# Designing a minibinder for ribosomal protein bS20

The target is small ribosomal subunit protein bS20 from Chlamydiota.

Target sequence: MAEDTAPKAAKKKAVVKVKKPSALKRNLQSEKKRLRNRSYRASVLTSIRAFESSLNQKEAPEAIKTKLNTIYSLMDKGVKKGVYKPQKAARTKARLTARTSK

Starting binder sequence: GPSPEELVRRFKARLRSMDSVEEQNRALDEEVQRMEDEIFDIADEAGPAAPPEVRRQLDFALDYLFEMIRLIAELDAERRAAQ

The predicted pose of the binder on its target:
Amino acid sequence: MAEDTAPKAAKKKAVVKVKKPSALKRNLQSEKKRLRNRSYRASVLTSIRAFESSLNQKEAPEAIKTKLNTIYSLMDKGVKKGVYKPQKAARTKARLTARTSK
Amino acid sequence: GPSPEELVRRFKARLRSMDSVEEQNRALDEEVQRMEDEIFDIADEAGPAAPPEVRRQLDFALDYLFEMIRLIAELDAERRAAQ
């Protein structure tokens, strides 16, 4: 607790100037991955909302099947991209398929 | 009860009390994943002929999750602007 006052400005100048390039590069890569995964998750959720709306409005079976197929494709690609774990993708597909009633 | 927007505002306030960006990002990821799982649990319980109350709960959860995703984008923009 010795450094509660103004000397911090001089130290700050020296510390701020020296950053390792590899640490900065890792931070930028992590930010890009978060943004990509966020966008992908949003597209999946949009498709799920459209599917649920299609069920609620009792749209034609062909239209519901098309929306379900889109979600299947997105879940499979999401696993390949590392957005979803395989178990999560499998559960999601099974749960949505059960919603179509047999 | 509070709206999805109110819930996200409360969550953002909690993030501001955290010491590091890494801790904040972990909390965001965990909350998004928790809500994704909850959405599917609600849908699973509803079956194909969901009552209106269950449909409203599902829509509420989806709205909350979209607001959380918007929060992530806002925080990323704020951090970029602070560089």

All structures and binding effects described here are computed, and only experiments could confirm them.

## Binder helices 2 and 3 and their connecting loop

The first design makes two substitutions in binder helix 3, F to L at position 66 and D to T at position 76. The parent, meaning the best design so far, is here the starting sequence. It has no reliable placement on the target, so neither old residue has known partners. The pair is predicted to diminish binding, and the placement stays uncertain.

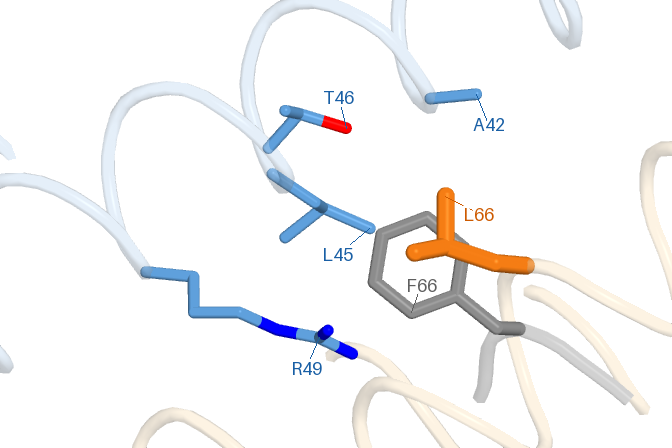
F to L at binder position 66 near target A42, L45, T46 and R49, with the old side chain gray, the new one orange and target residues blue. These views use one predicted model apiece and draw its polar contacts as dashes; the discussion ignores those that don't recur across predictions.

Also in helix 3, the next design changes L to N at position 58, another residue without defined contacts. Predicted affinity falls. Neither version docks convincingly, so contacts cannot explain the difference.

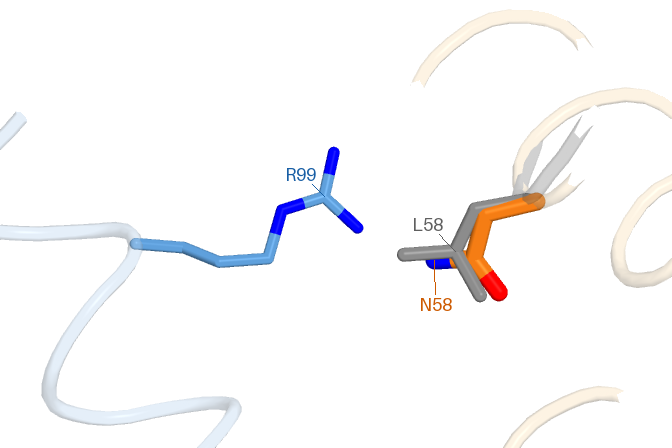
L to N at position 58 with target R99, the old binder overlaid on the new pose.

A to K at position 46, in the loop, is then combined with F to L at position 66. This design is a poorer predicted binder and again has no settled pose. Both designs containing L66 fare badly, but neither tests it alone.

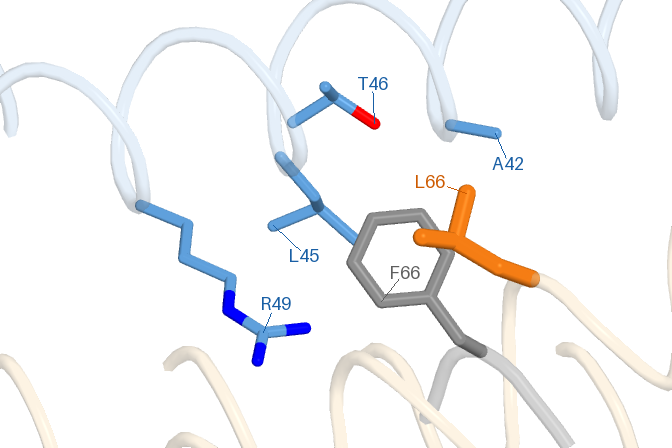
F to L at position 66 with target A42, L45, T46 and R49.

N to S at position 25, in helix 2, comes together with L to Q at position 58. The predicted effect is negative, with docking still unresolved. Both polar replacements for L58 accompany a decline, which may reflect a preference for a hydrophobic side chain there.

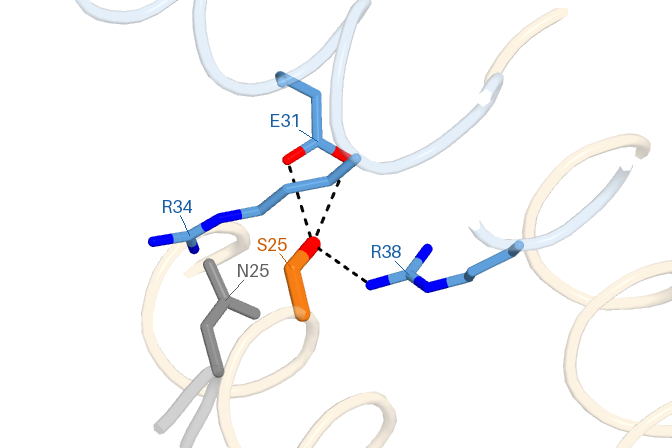
N to S at position 25 with target E31, R34 and R38.

Another design pairs G to I at position 47, in the loop, with R to Y at position 55, in helix 3. Predicted affinity drops, and no dependable interface emerges to show why.

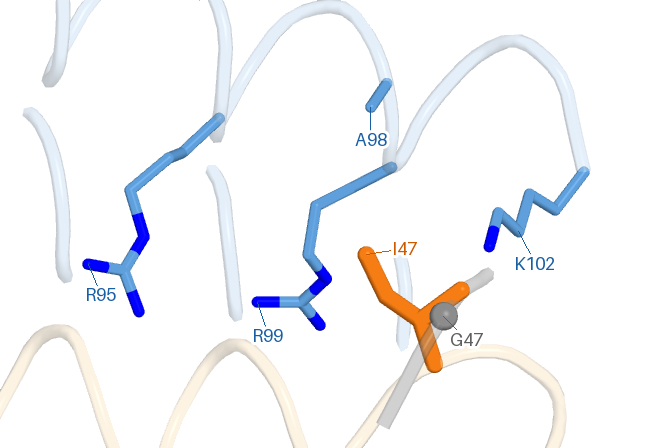
G to I at position 47 with target R95, A98, R99 and K102.

Helix 3 next receives R to E at position 55 and A to M at position 73. These are predicted to diminish binding. Although the target is rich in arginine and lysine, the added negative charge does not settle the pose in this combination.

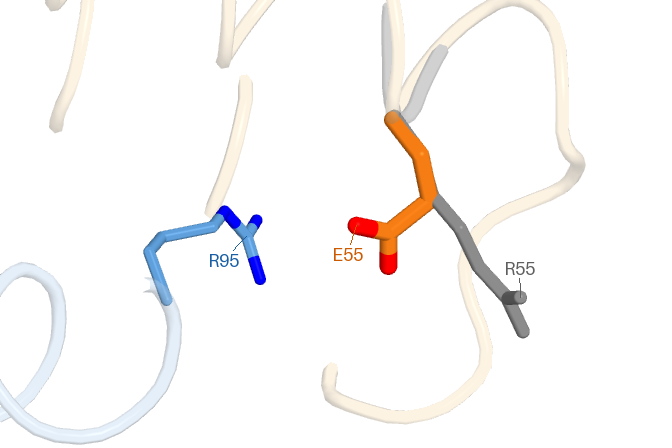
R to E at position 55 with target R95, the old binder overlaid on the new pose.

In helix 2, E to K at position 36 is joined by D to N at position 41. The result is a poorer predicted binder, still without a trustworthy placement. Removing two acids and adding a base plausibly weakens attraction to this positively charged target.

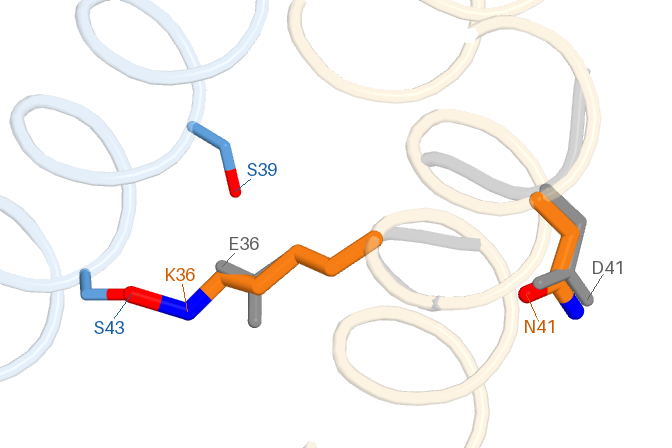
E to K at position 36 and D to N at position 41 with target S39 and S43, the old binder overlaid on the new pose.

F to Y at position 66 adds only a hydroxyl group to the ring. The predicted effect is negative, and the uncertain pose offers no structural explanation.

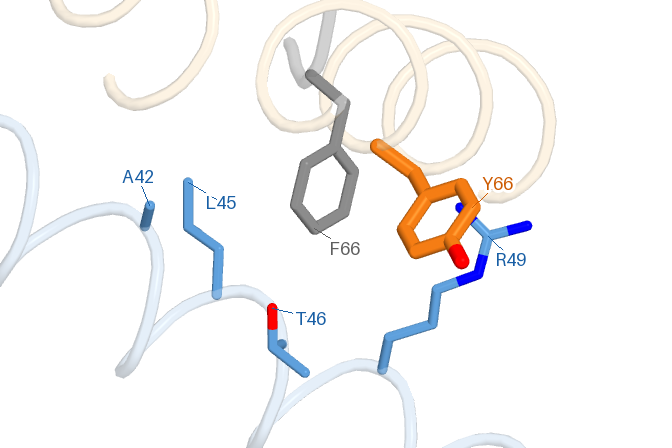
F to Y at position 66 with target A42, L45, T46 and R49.

Q to D at position 33, in helix 2, is combined with I to F at position 69, in helix 3. The parent is still the starting sequence, so the old residues have no assigned partners. This design is a better predicted binder and becomes the parent. A defined pose now appears: binder D33 forms a salt bridge with target R41, while binder F69 rests against target R38, R41, A42 and L45. The broad ring probably suits a patch made of nonpolar residues and the hydrocarbon stems of arginines, though this comparison cannot separate the two substitutions.

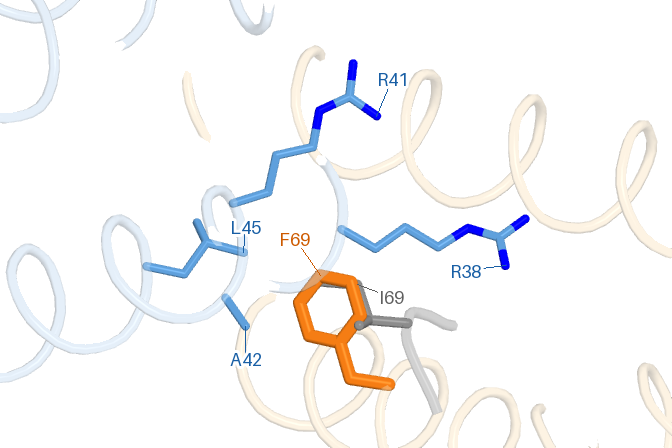
I to F at position 69 with target R38, R41, A42 and L45.

## The surface facing target R41 and K88, and binder helix 1

The next design changes E to L at position 36 and F to H at position 40. In the parent, E36 lies against target R41 and pairs its charge with both R41 and K88, while F40 touches target K88 and T92. Predicted affinity falls sharply. The defined pose disappears, perhaps because leucine cannot form salt bridges, although the more polar histidine may also contribute.

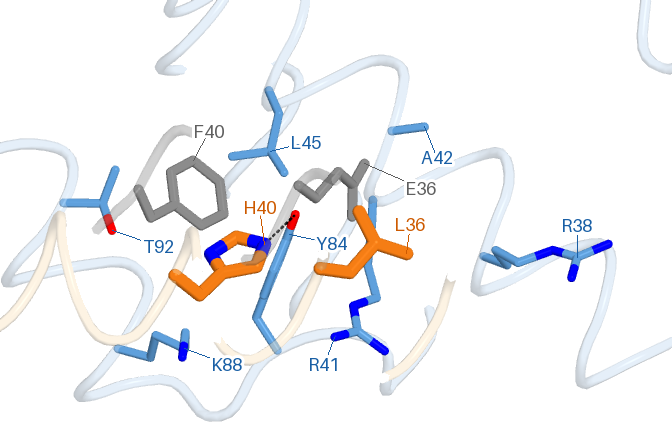
E to L at position 36 and F to H at position 40 with target R38, R41, A42, L45, Y84, K88 and T92.

S to E at position 17 alters a helix 1 residue that has no consistent contact with the target. Predicted binding is essentially unchanged, and the parent is retained. The glutamate finds no steady partner either, suggesting that charge this far from the interface adds little.

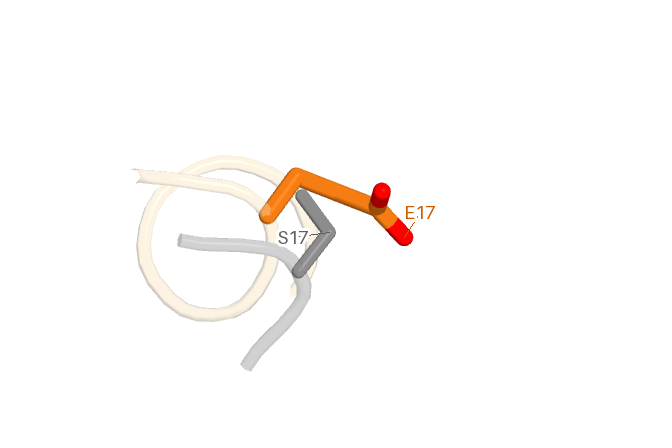
S to E at position 17, with no target residue close enough to be drawn.

E to D at position 36 shortens the binder side chain that bridges target R41 and K88 while preserving its charge. The predicted effect is strongly negative, and the binder loses its reliable placement. Because this substitution stands alone, it shows that an acid is not enough here. The extra methylene of glutamate probably provides the reach needed for both partners.

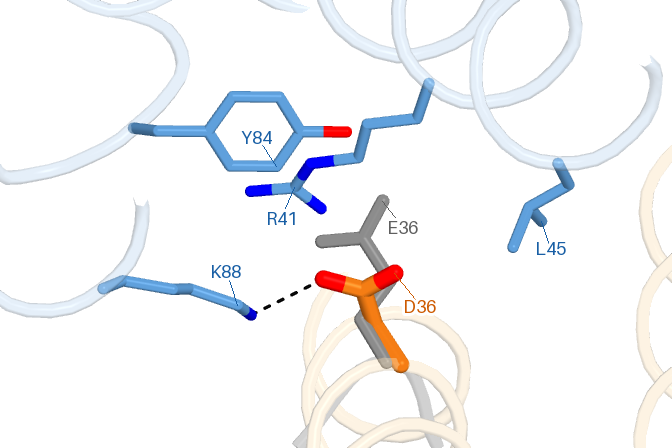
E to D at position 36 with target R41, L45, Y84 and K88.

## Along the target helices bearing R41, R49 and R95

L to A at position 28 is paired with L to F at position 62. Binder L28 only grazes target R38, whereas L62 sits against target L45 and R49. The pair is predicted to boost binding greatly, and both substitutions enter the parent. A28 has no persistent target contact, and F62 lies against target I48 and R49.

Other contacts shift too. Binder E36 gains packing with target L45, and binder F40 with target R95 and L96. Binder D29 and D44 stop packing against target R34 and R95 respectively, and binder D37 loses its salt bridge to target K88. The larger ring may seat the helices better, but trimming L28 could also help, and neither is tested alone.

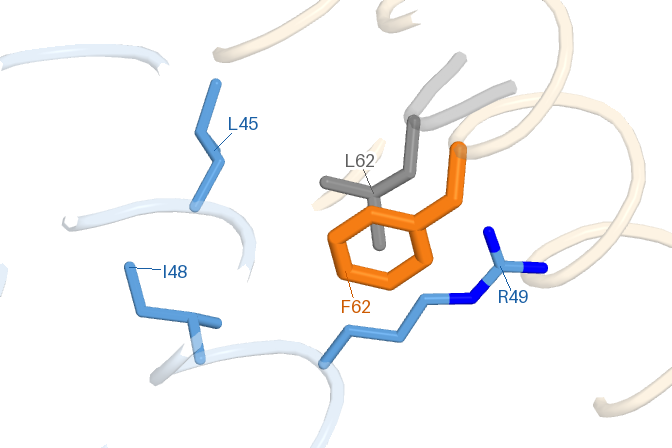
L to F at position 62 with target L45, I48 and R49.

Two large aromatics come next, D to W at position 44 and G to Y at position 47. Binder D44 makes a salt bridge with target R95, and the backbone of G47 hydrogen-bonds to target R99. This design is a poorer predicted binder. W44 rests on R95, while Y47 spreads over target R99, T100, S101 and K102 and hydrogen-bonds to the T100 backbone. Binder D37 regains target K88, and the backbone of binder A46 bonds to R99. The added contact apparently fails to repay the loss of a charge pair, of glycine's freedom in the loop, or of both.

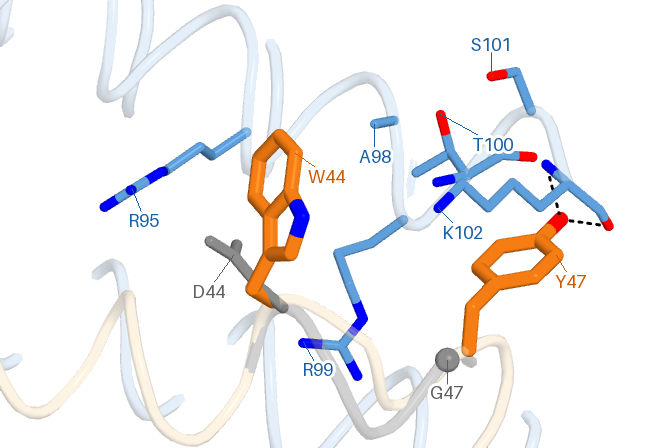
D to W at position 44 and G to Y at position 47 with target R95, A98, R99, T100, S101 and K102.

E to V at position 36 comes with F to K at position 62. Binder E36 bridges target R41 and K88 and touches L45, while F62 covers target I48 and R49. Predicted affinity falls steeply, and no credible pose remains. Either substitution could be responsible: valine removes the salt bridges, and lysine puts a positive charge beside target R49.

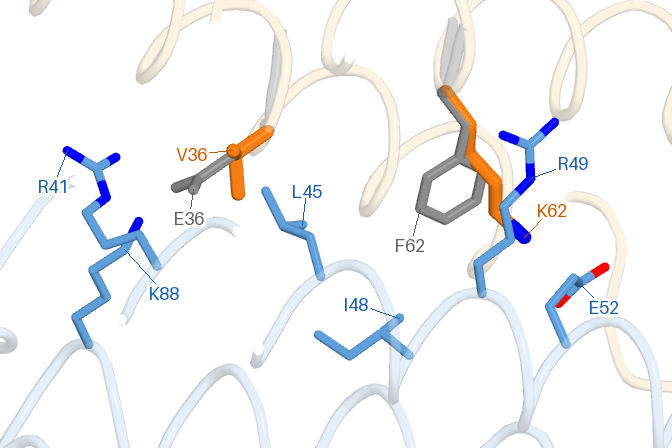
E to V at position 36 and F to K at position 62 with target R41, L45, I48, R49, E52 and K88, the variant overlaid on the parent's pose.

F to L at position 40 replaces a ring that contacts target T92, R95 and L96. The predicted effect is positive, so this design becomes the parent. L40 keeps those partners and adds a backbone hydrogen bond to R95. Binder D37 again pairs with target K88, the A46 backbone bonds to target R99, and binder R55 hydrogen-bonds to target N56. Meanwhile binder E36 leaves target L45, and the packing of binder A43 and backbone bond of G47 to R99 are lost. The smaller hydrophobic residue may let helix 2 settle more favorably.

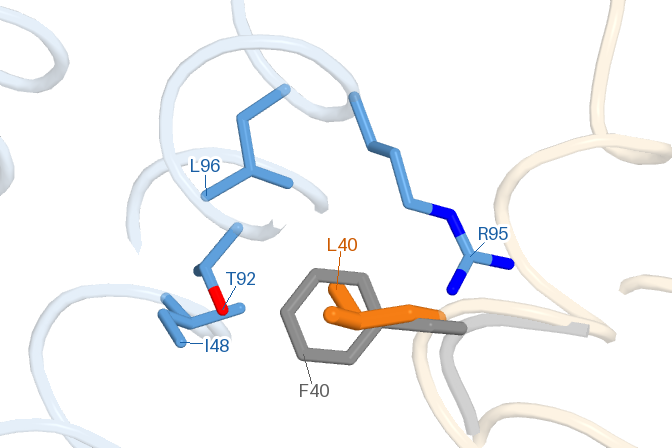
F to L at position 40 with target I48, T92, R95 and L96.

D to Q at position 33 restores the starting residue and removes an acid paired with target R41. Predicted affinity holds about level, and the parent stays. Q33 still lies against R41, so this salt bridge seems dispensable, perhaps because binder E36 also pairs with that arginine. This suggests that F69 supplied much of the earlier joint gain, although the surrounding sequence has since changed.

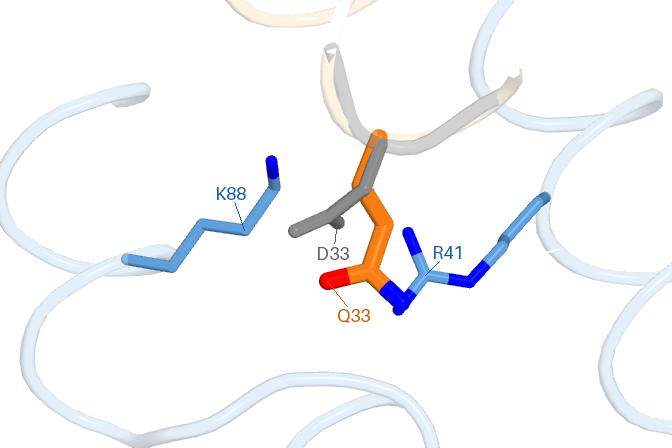
D to Q at position 33 with target R41 and K88.

## The whole interface

The best design carries L to A at position 28, Q to D at position 33, F to L at position 40, L to F at position 62 and I to F at position 69. It is a far better predicted binder than the starting sequence, and its modelled interface is well defined.

Final binder sequence: GPSPEELVRRFKARLRSMDSVEEQNRAADEEVDRMEDEILDIADEAGPAAPPEVRRQLDFAFDYLFEMFRLIAELDAERRAAQ

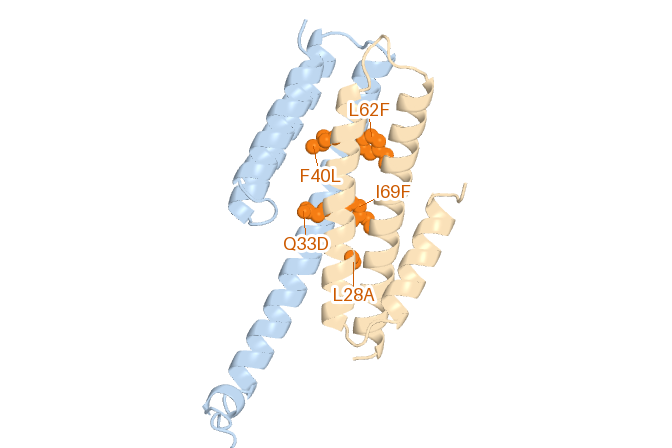
The final complex, with the target pale blue, the binder pale orange and side chains that differ from the start shown as orange spheres.

The predictions favor a hydrophobic stripe on binder helix 3, flanked by acids. Binder F62, L65, F66 and F69 gather around target L45, with the rings at 62 and 69 extending to target I48 and A42 and the neighboring arginine stems. Binder L58 rests on target E52. On helix 2, leucine is preferred to phenylalanine at position 40, facing target T92, R95 and L96.

Among the acids, the evidence is strongest for a full-length glutamate at binder position 36, reaching target R41 and K88. In the final model, binder D29 and D76 also pair with target R38, D37 with K88, D41 and D44 with R95, and D59 and D63 with R49, though none of these is tested alone. Position 33 accepts aspartate or glutamine.

The predictions argue against shortening E36 or replacing F66 with tyrosine, and they discourage polar residues at position 58. On the weaker evidence of paired substitutions, they also disfavor removing the charge at 36, placing lysine at 62, and adding bulky side chains at 44 and 47.